# Tuning a nanobody against ZapA

The target is ZapA, a bacterial cell division protein, and the binder is a nanobody of 113 residues.

Target sequence: MAQVDITIHGRRYGISCQDGQEQRVSDLSRYVDERLHDIASAGAAASESHLLVLTTLMLADEIFDLRADLDNLGGQVRNDESAREEEALIIEAIDTLAGRIDTIAKRIQNL

Starting design: QVQLQESGGGLVQPGGSLRLSCAASGTTFRTRAMGWYRQAPGKERELVASIAGKWIVKYAESVEGRFTISRDNVKNTLYLQMNSLKPEDTAMYYCRDDTRDSWGQGTQVTVSS

Predicted starting complex, target first:
Amino acid sequence: MAQVDITIHGRRYGISCQDGQEQRVSDLSRYVDERLHDIASAGAAASESHLLVLTTLMLADEIFDLRADLDNLGGQVRNDESAREEEALIIEAIDTLAGRIDTIAKRIQNL
Amino acid sequence: QVQLQESGGGLVQPGGSLRLSCAASGTTFRTRAMGWYRQAPGKERELVASIAGKWIVKYAESVEGRFTISRDNVKNTLYLQMNSLKPEDTAMYYCRDDTRDSWGQGTQVTVSS
Repeated sequence: MAQVDITIHGRRYGISCQDGQEQRVSDLSRYVDERLHDIASAGAAASESHLLVLTTLMLADEIFDLRADLDNLGGQVRNDESAREEEALIIEAIDTLAGRIDTIAKRIQNL
Repeated sequence: QVQLQESGGGLVQPGGSLRLSCAASGTTFRTRAMGWYRQAPGKERELVASIAGKWIVKYAESVEGRFTISRDNVKNTLYLQMNSLKPEDTAMYYCRDDTRDSWGQGTQVTVSS
């Protein structure tokens, strides 16, 4: 277990993480702090807690946009005949795995 | 380096509408704080509207309900929709990247009967 000190809006936080994750946590904190600074610069937050809520919502909105972008790229890939054939094999493998998981779960229930 | 170019200003009668545009070149500004500022003759430059992300906005009290700030991150363009224009809205309007403290050259808006 490792400890990483991060800074968000000028406040330090100690974050416990798995060994080797220190740089990842630091990078995430920098990403968050940059968005927070943008919102603070716009003057839209009434308090530090309001600022954190707005930052959280902005980040969630980015996730929704990225998911939409991935869906569009997946659709574009699926229109490609070669990519469609490859994707169909992947989907079949996923369905097979899901079926094996269901079988295991039913056996546990019947114990 | 971000470069900003405003357009869409002009002469309009009271009660009219204008839509200002600010084209940004260089890097994208998807989450950056951007704003519209204005300066009337003999007055200090003042904030009109600012936006962070797509929907985190602040308006000057004098324009709230009449003006709408928005951005198009695909086109890297900031907009100001100005409705119900009044003579006191007459000013040079500037686009600003609030994060980098970069300004456009301005576009004139004149509202007169």

Residues are numbered sequentially along each chain, without an antibody numbering scheme. Structures and effects on binding are presumably reasonable guesses from a prediction model, and none has been measured.

The starting design sits against a mostly helical surface of ZapA. In the binder's CDR2, A52, W55 and I56 cover a hydrophobic patch made of target I39, L54, L57 and M58. Binder K54 forms salt bridges with target D61 and D65, and W55 hydrogen-bonds to D61. Binder S50 and K58 lie against target A42 and G43, respectively.

From CDR1, R30 pairs with target D65, T31 touches M58 and E62, and A33 touches D38. From CDR3, T99 hydrogen-bonds to target D38. All mutations below are in the binder.

## 1. T99H

T99 hydrogen-bonds to target D38. What happens when a histidine ring takes its place?

Prediction: Binding is expected to stay about the same, so the starting design is kept. H99 preserves the hydrogen bond and rests against target H37 and D38. Either polar side chain seems able to serve this aspartate.

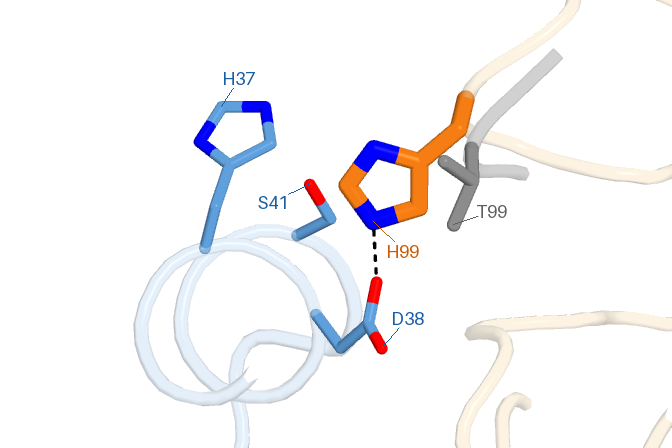
T99H near target H37, D38 and S41, with the old side chain in gray, the new one in orange and target residues in blue. These views use one predicted model apiece and draw its polar contacts as dashes; only those that persist from model to model count as bonds in the text.

## 2. R100H

R100, in CDR3, has no lasting contact with ZapA. Does a shorter, mostly uncharged histidine make a difference?

Prediction: The mutation is expected neither to help nor to hurt, and R100 stays. H100 also makes no lasting contact, which probably explains the result, although binder R32 now touches target R35 and D38.

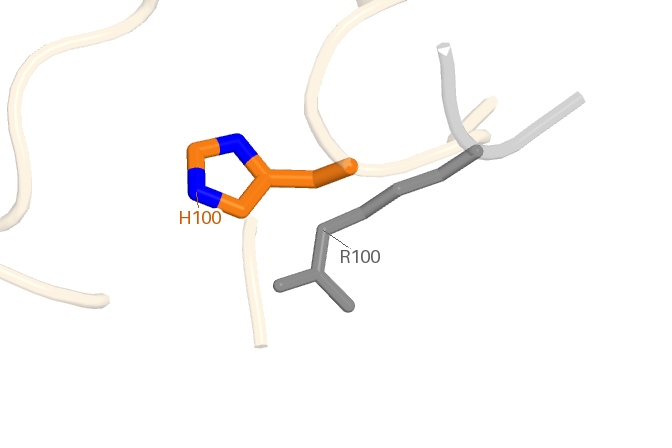
R100H, with no target residue close enough to be drawn.

## 3. G53Y

G53, in CDR2, only grazes target M58. How does the interface respond to a tyrosine here?

Prediction: This mutant is expected to be a stronger binder and becomes the best design so far. Y53 lies against target M58, D61 and E62 and hydrogen-bonds to D61. Binder A33 moves from target D38 to S41, which binder D98 now also touches. Tyrosine likely suits this border between hydrophobic and acidic surface, with a ring for the methionine and a hydroxyl for a carboxylate.

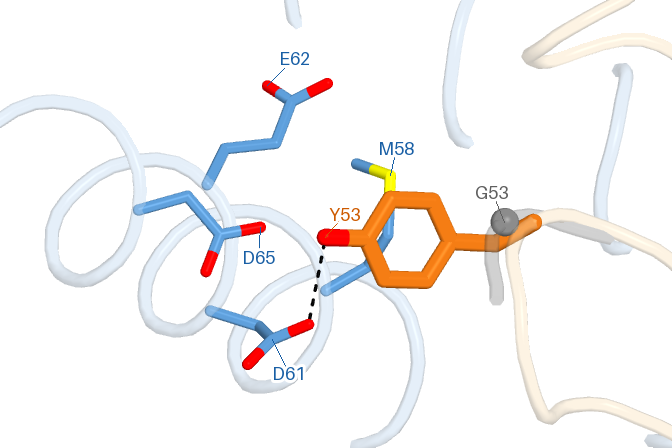
G53Y with target M58, D61, E62 and D65.

## 4. D98L

D98, in CDR3, now rests against target S41. What does trading its charge for a leucine do?

Prediction: Predicted binding is stronger, and D98L joins G53Y in the best design so far. L98 still touches S41, while binder A33 loses that contact. The contacts alone do not explain the gain. One possibility is that leucine fits a similar space without the cost of stripping water from an unpaired charge.

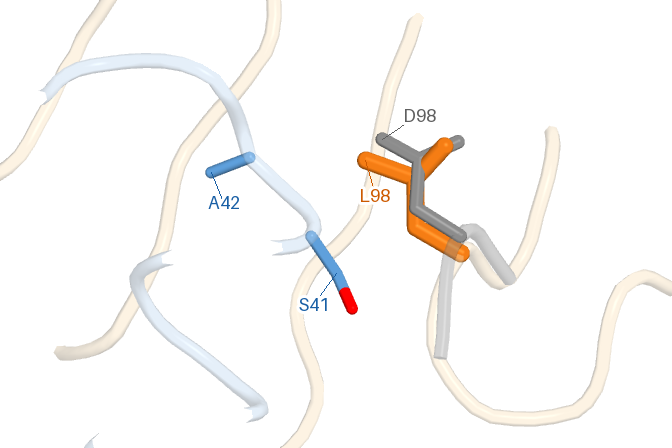
D98L beside target S41 and A42.

## 5. S50N

S50 touches target A42 and hydrogen-bonds to its backbone. How does the longer asparagine compare?

Prediction: Predicted binding hardly changes, and S50 stays for now. N50 makes the same contacts, though binder K58 loses a hydrogen bond to the backbone of target G43. A hydroxyl and an amide can both donate a hydrogen bond, which may make them interchangeable here.

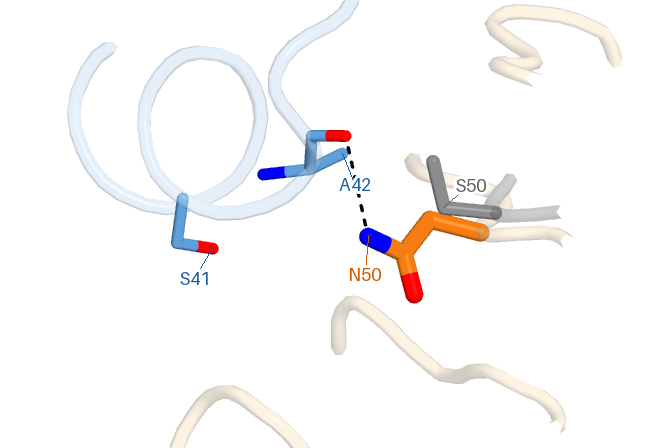
S50N beside target S41 and A42.

## 6. V57T

V57, in CDR2, only brushes target A44. Threonine has a similar shape but carries a hydroxyl, so does polarity matter here?

Prediction: The mutant is expected to bind about as well, and V57 is kept. T57 is just as marginal to the interface, probably too far out for its chemistry to count. Binder K58 again loses its hydrogen bond to target G43.

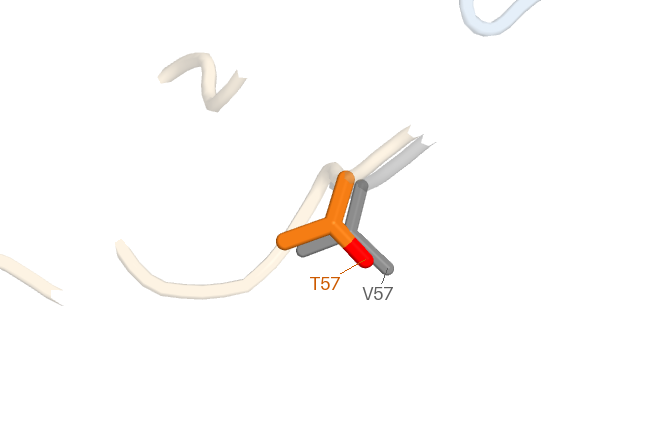
V57T, with no target residue near enough to be drawn.

## 7. R30Y

R30 starts out paired with target D65, but in the best design so far it has no stable partner. What does an aromatic ring do in its place?

Prediction: No real change in binding is expected, so R30 remains. Y30 only skims target E62, which suggests that neither side chain contributes much in this pose.

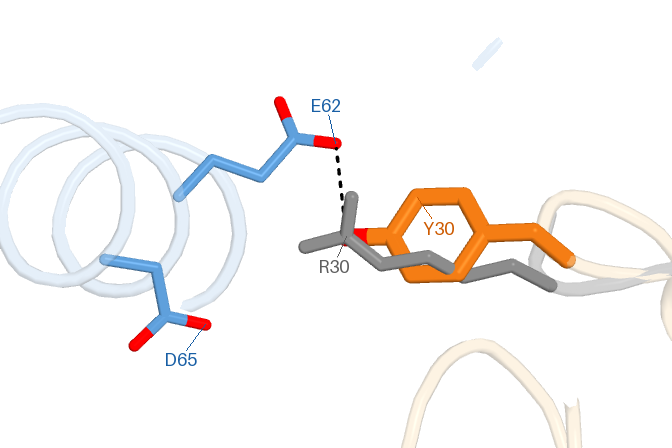
R30Y with target E62 and D65.

## 8. T28D+R32P+S50N+R100S

T28 and R32 in CDR1 and R100 in CDR3 have no lasting target contacts, while S50 bonds to the backbone of target A42. What comes of changing all four?

Prediction: Together the mutations are expected to help, and all four enter the best design so far. P32 sits against target D38, N50 keeps the bond to A42, and D28 and S100 make no lasting contact. Binder Y53 turns away from target D61 and E62 to lie against R35 and D38, hydrogen-bonding to D38.

Proline restricts the backbone and may shape CDR1 to favor this arrangement. This mutant alone cannot assign the credit, however, and S50N by itself made little difference earlier.

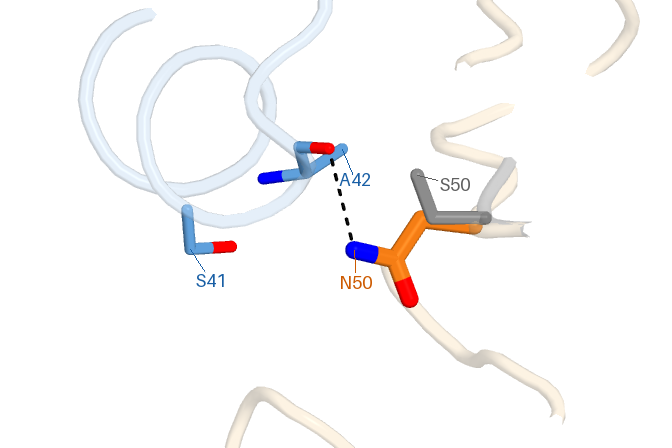
S50N, one of the four mutations, beside target S41 and A42.

## 9. P32R+A52V+Y53G+V57T

P32 touches target D38, A52 touches I39, and V57 brushes A44. Y53 spans target R35, D38, I39 and M58. What happens when positions 32 and 53 revert while 52 and 57 take new residues?

Prediction: The result is expected to be a weaker binder, and none of these mutations is kept. V52 reaches target D38, I39 and M58, but G53 only grazes M58, R32 only grazes D38, and T57 stays marginal. Binder T99 regains its hydrogen bond to D38, while K58 loses touch with A44. Removing the tyrosine is a plausible cause, given its earlier benefit, but the four effects cannot be separated.

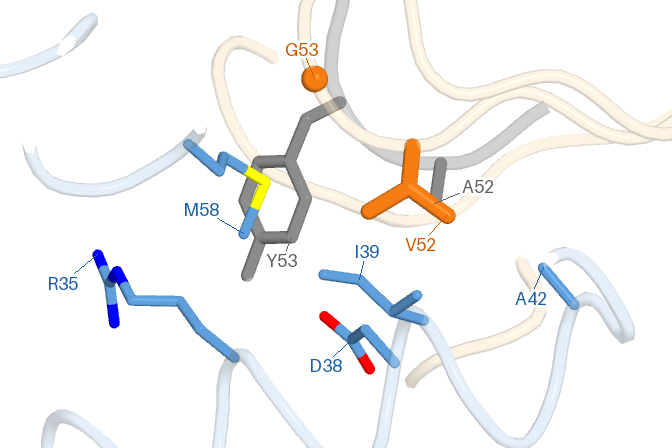
A52V and Y53G with target R35, D38, I39, A42 and M58.

## 10. P32N

P32 rests against target D38. How does a flexible, polar asparagine fare as the only change?

Prediction: Predicted binding is weaker, so P32 stays. N32 makes only slight contact with D38, which binder A33 now touches. Binder Y53 leaves target R35 and D38 and returns to D61. This supports the idea that proline helps both through its own contact and by positioning the tyrosine.

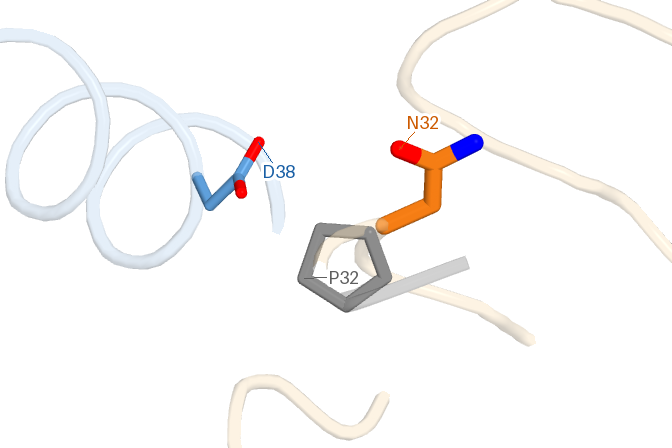
P32N next to target D38.

## 11. L98I

L98 now touches both target S41 and A42. Does its isomer isoleucine, which branches closer to the backbone, behave differently?

Prediction: The two are expected to bind about equally, and L98 is retained. I98 keeps the contact with S41 but not with A42. An aliphatic side chain of this size seems sufficient, whichever way it branches.

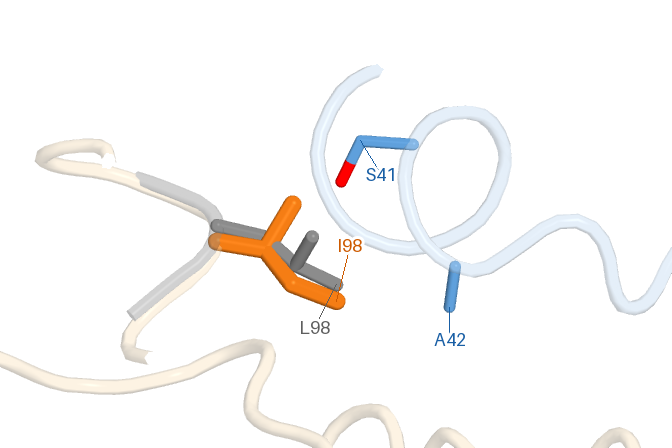
L98I beside target S41 and A42.

## 12. I56L

I56 sits on target I39 and M58 in the hydrophobic patch. What does the reverse swap, isoleucine to leucine, do here?

Prediction: This mutation is expected to hurt badly, and I56 stays. L56 touches target I39, L54 and M58, while binder K58 loses contact with A44. These contacts do not account for so large a drop. Isoleucine's shape may fit the patch better, or its branching may support the local CDR2 backbone.

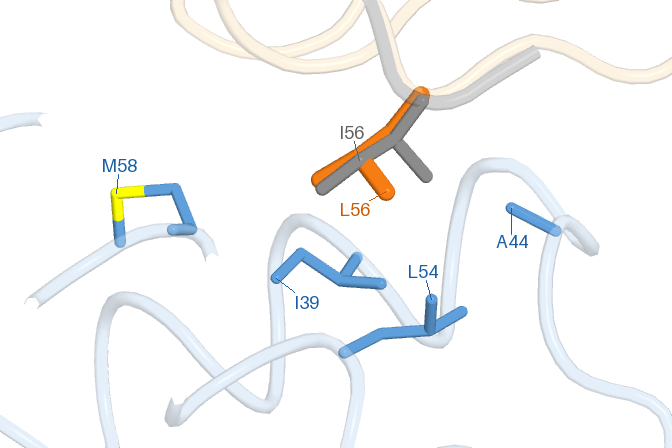
I56L among target I39, A44, L54 and M58.

## 13. L98F

L98 lies against target S41 and A42. What follows from a larger, aromatic side chain?

Prediction: The mutant is expected to be a much weaker binder, so L98 is kept. F98 touches only S41. Binder P32 loses target D38, and Y53 gives up R35 and its hydrogen bond to D38, bonding to D61 instead. Since leucine and isoleucine both fit, the ring is probably too bulky and disturbs the pose.

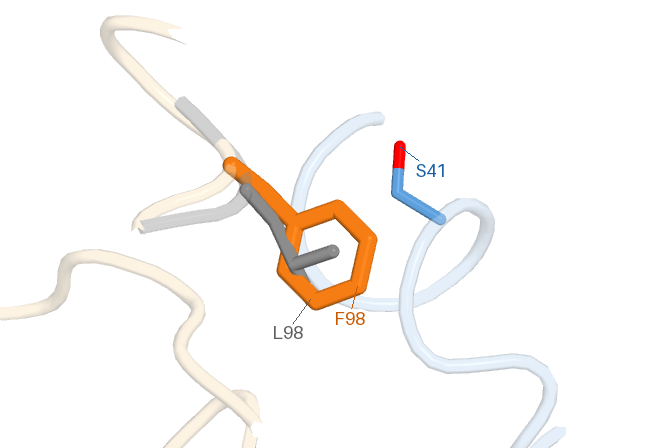
L98F near target S41, with the old binder laid onto the new pose.

## 14. W55F

W55 rests on target L57 and hydrogen-bonds to D61. Phenylalanine is smaller and cannot donate that bond, so how does it compare?

Prediction: Predicted binding is essentially unchanged, and W55 stays. F55 lies against target L57, M58 and D61, and binder I56 gains contact with L54. The hydrogen bond appears dispensable, perhaps because the added packing makes up for it.

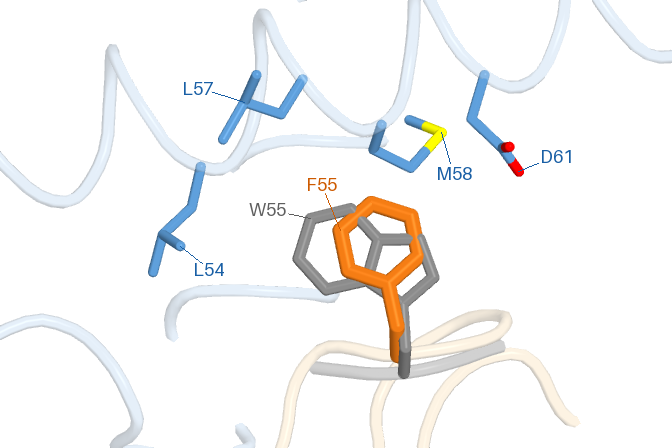
W55F with target L54, L57, M58 and D61.

## 15. W55R+I56V+K58W+T99E

W55 contacts target L57 and D61, I56 covers I39 and M58, K58 lies along G43 and A44, and T99 now only grazes D38. What do two new charges, a smaller hydrophobic residue and a relocated tryptophan do together?

Prediction: Predicted binding is far weaker, and the best design so far stands. The mutant has no reliable pose, so its contacts cannot be read. Less hydrophobic cover from positions 55 and 56 could contribute, as could a glutamate near target D38, but no single mutation can be blamed.

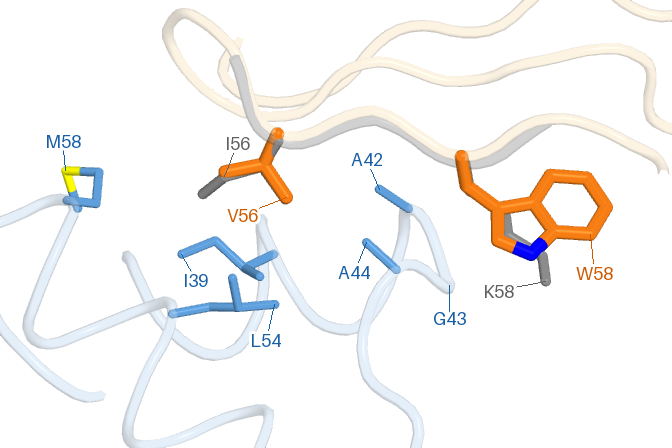
K58W and I56V near target I39, A42, G43, A44, L54 and M58, with the mutant laid onto the earlier design's pose.

## 16. I56R

I56 touches the nonpolar side chains of target I39 and M58. What happens with a long, positively charged arginine there?

Prediction: A much weaker binder is expected, and I56 is retained. The model cannot place this mutant on ZapA with confidence. Burying a charge in the hydrophobic patch is probably costly, and the leucine result suggests that losing isoleucine's shape matters too.

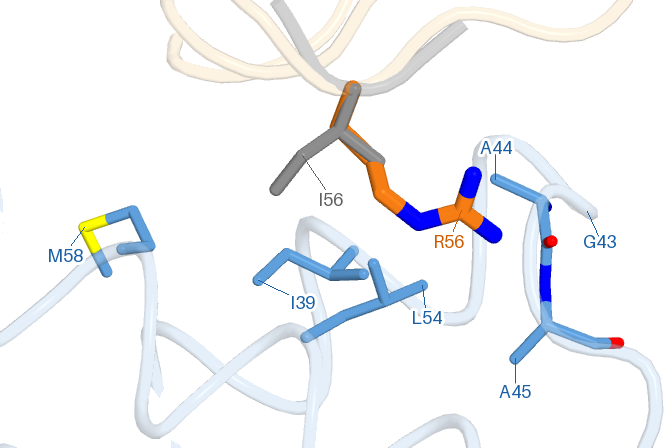
I56R near target I39, G43, A44, A45, L54 and M58, with the mutant laid onto the earlier design's pose.

## The resulting design

The best design overall is mutant 8, which carries T28D+R32P+S50N+G53Y+D98L+R100S. It is expected to be a much stronger binder than the starting design, and its interface is modelled with confidence.

Final sequence: QVQLQESGGGLVQPGGSLRLSCAASGTDFRTPAMGWYRQAPGKERELVANIAYKWIVKYAESVEGRFTISRDNVKNTLYLQMNSLKPEDTAMYYCRDLTSDSWGQGTQVTVSS

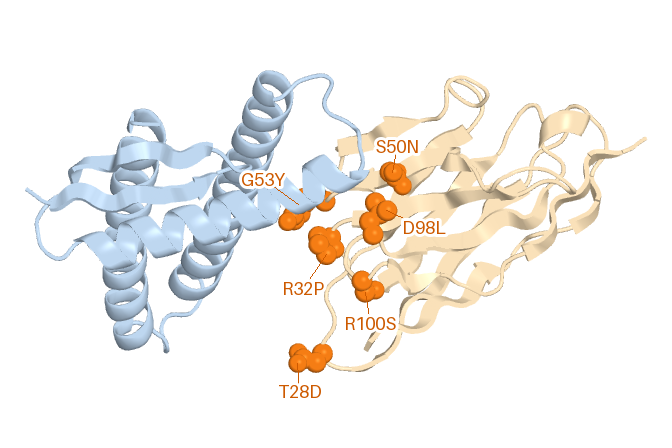
The whole final complex, with the target in pale blue, the binder in pale orange and side chains that differ from the start as orange spheres.

## What ZapA wants from a binder

The predictions favor an interface carried by CDR2 on the hydrophobic patch around target I39, L57 and M58. They prefer isoleucine at binder position 56 and accept either tryptophan or phenylalanine at 55. They also favor tyrosine at 53, whose ring covers I39 and M58 while its hydroxyl can reach D38, with proline at 32 apparently helping to position it.

At the edges, the predictions favor leucine or isoleucine at binder position 98 against target S41, and serine or asparagine at 50 for the backbone of A42. Binder K54 pairs with target D61 and D65 in both the starting and final designs, though its contribution is untested. The single swaps tried at binder positions 30, 57, 99 and 100 matter little.

The changes to avoid, according to the predictions, are leucine or arginine at binder position 56, phenylalanine or a return to aspartate at 98, asparagine at 32 and glycine at 53. At positions 56 and 98, hydrophobicity alone is not enough, and the side chain appears to need a suitable shape as well.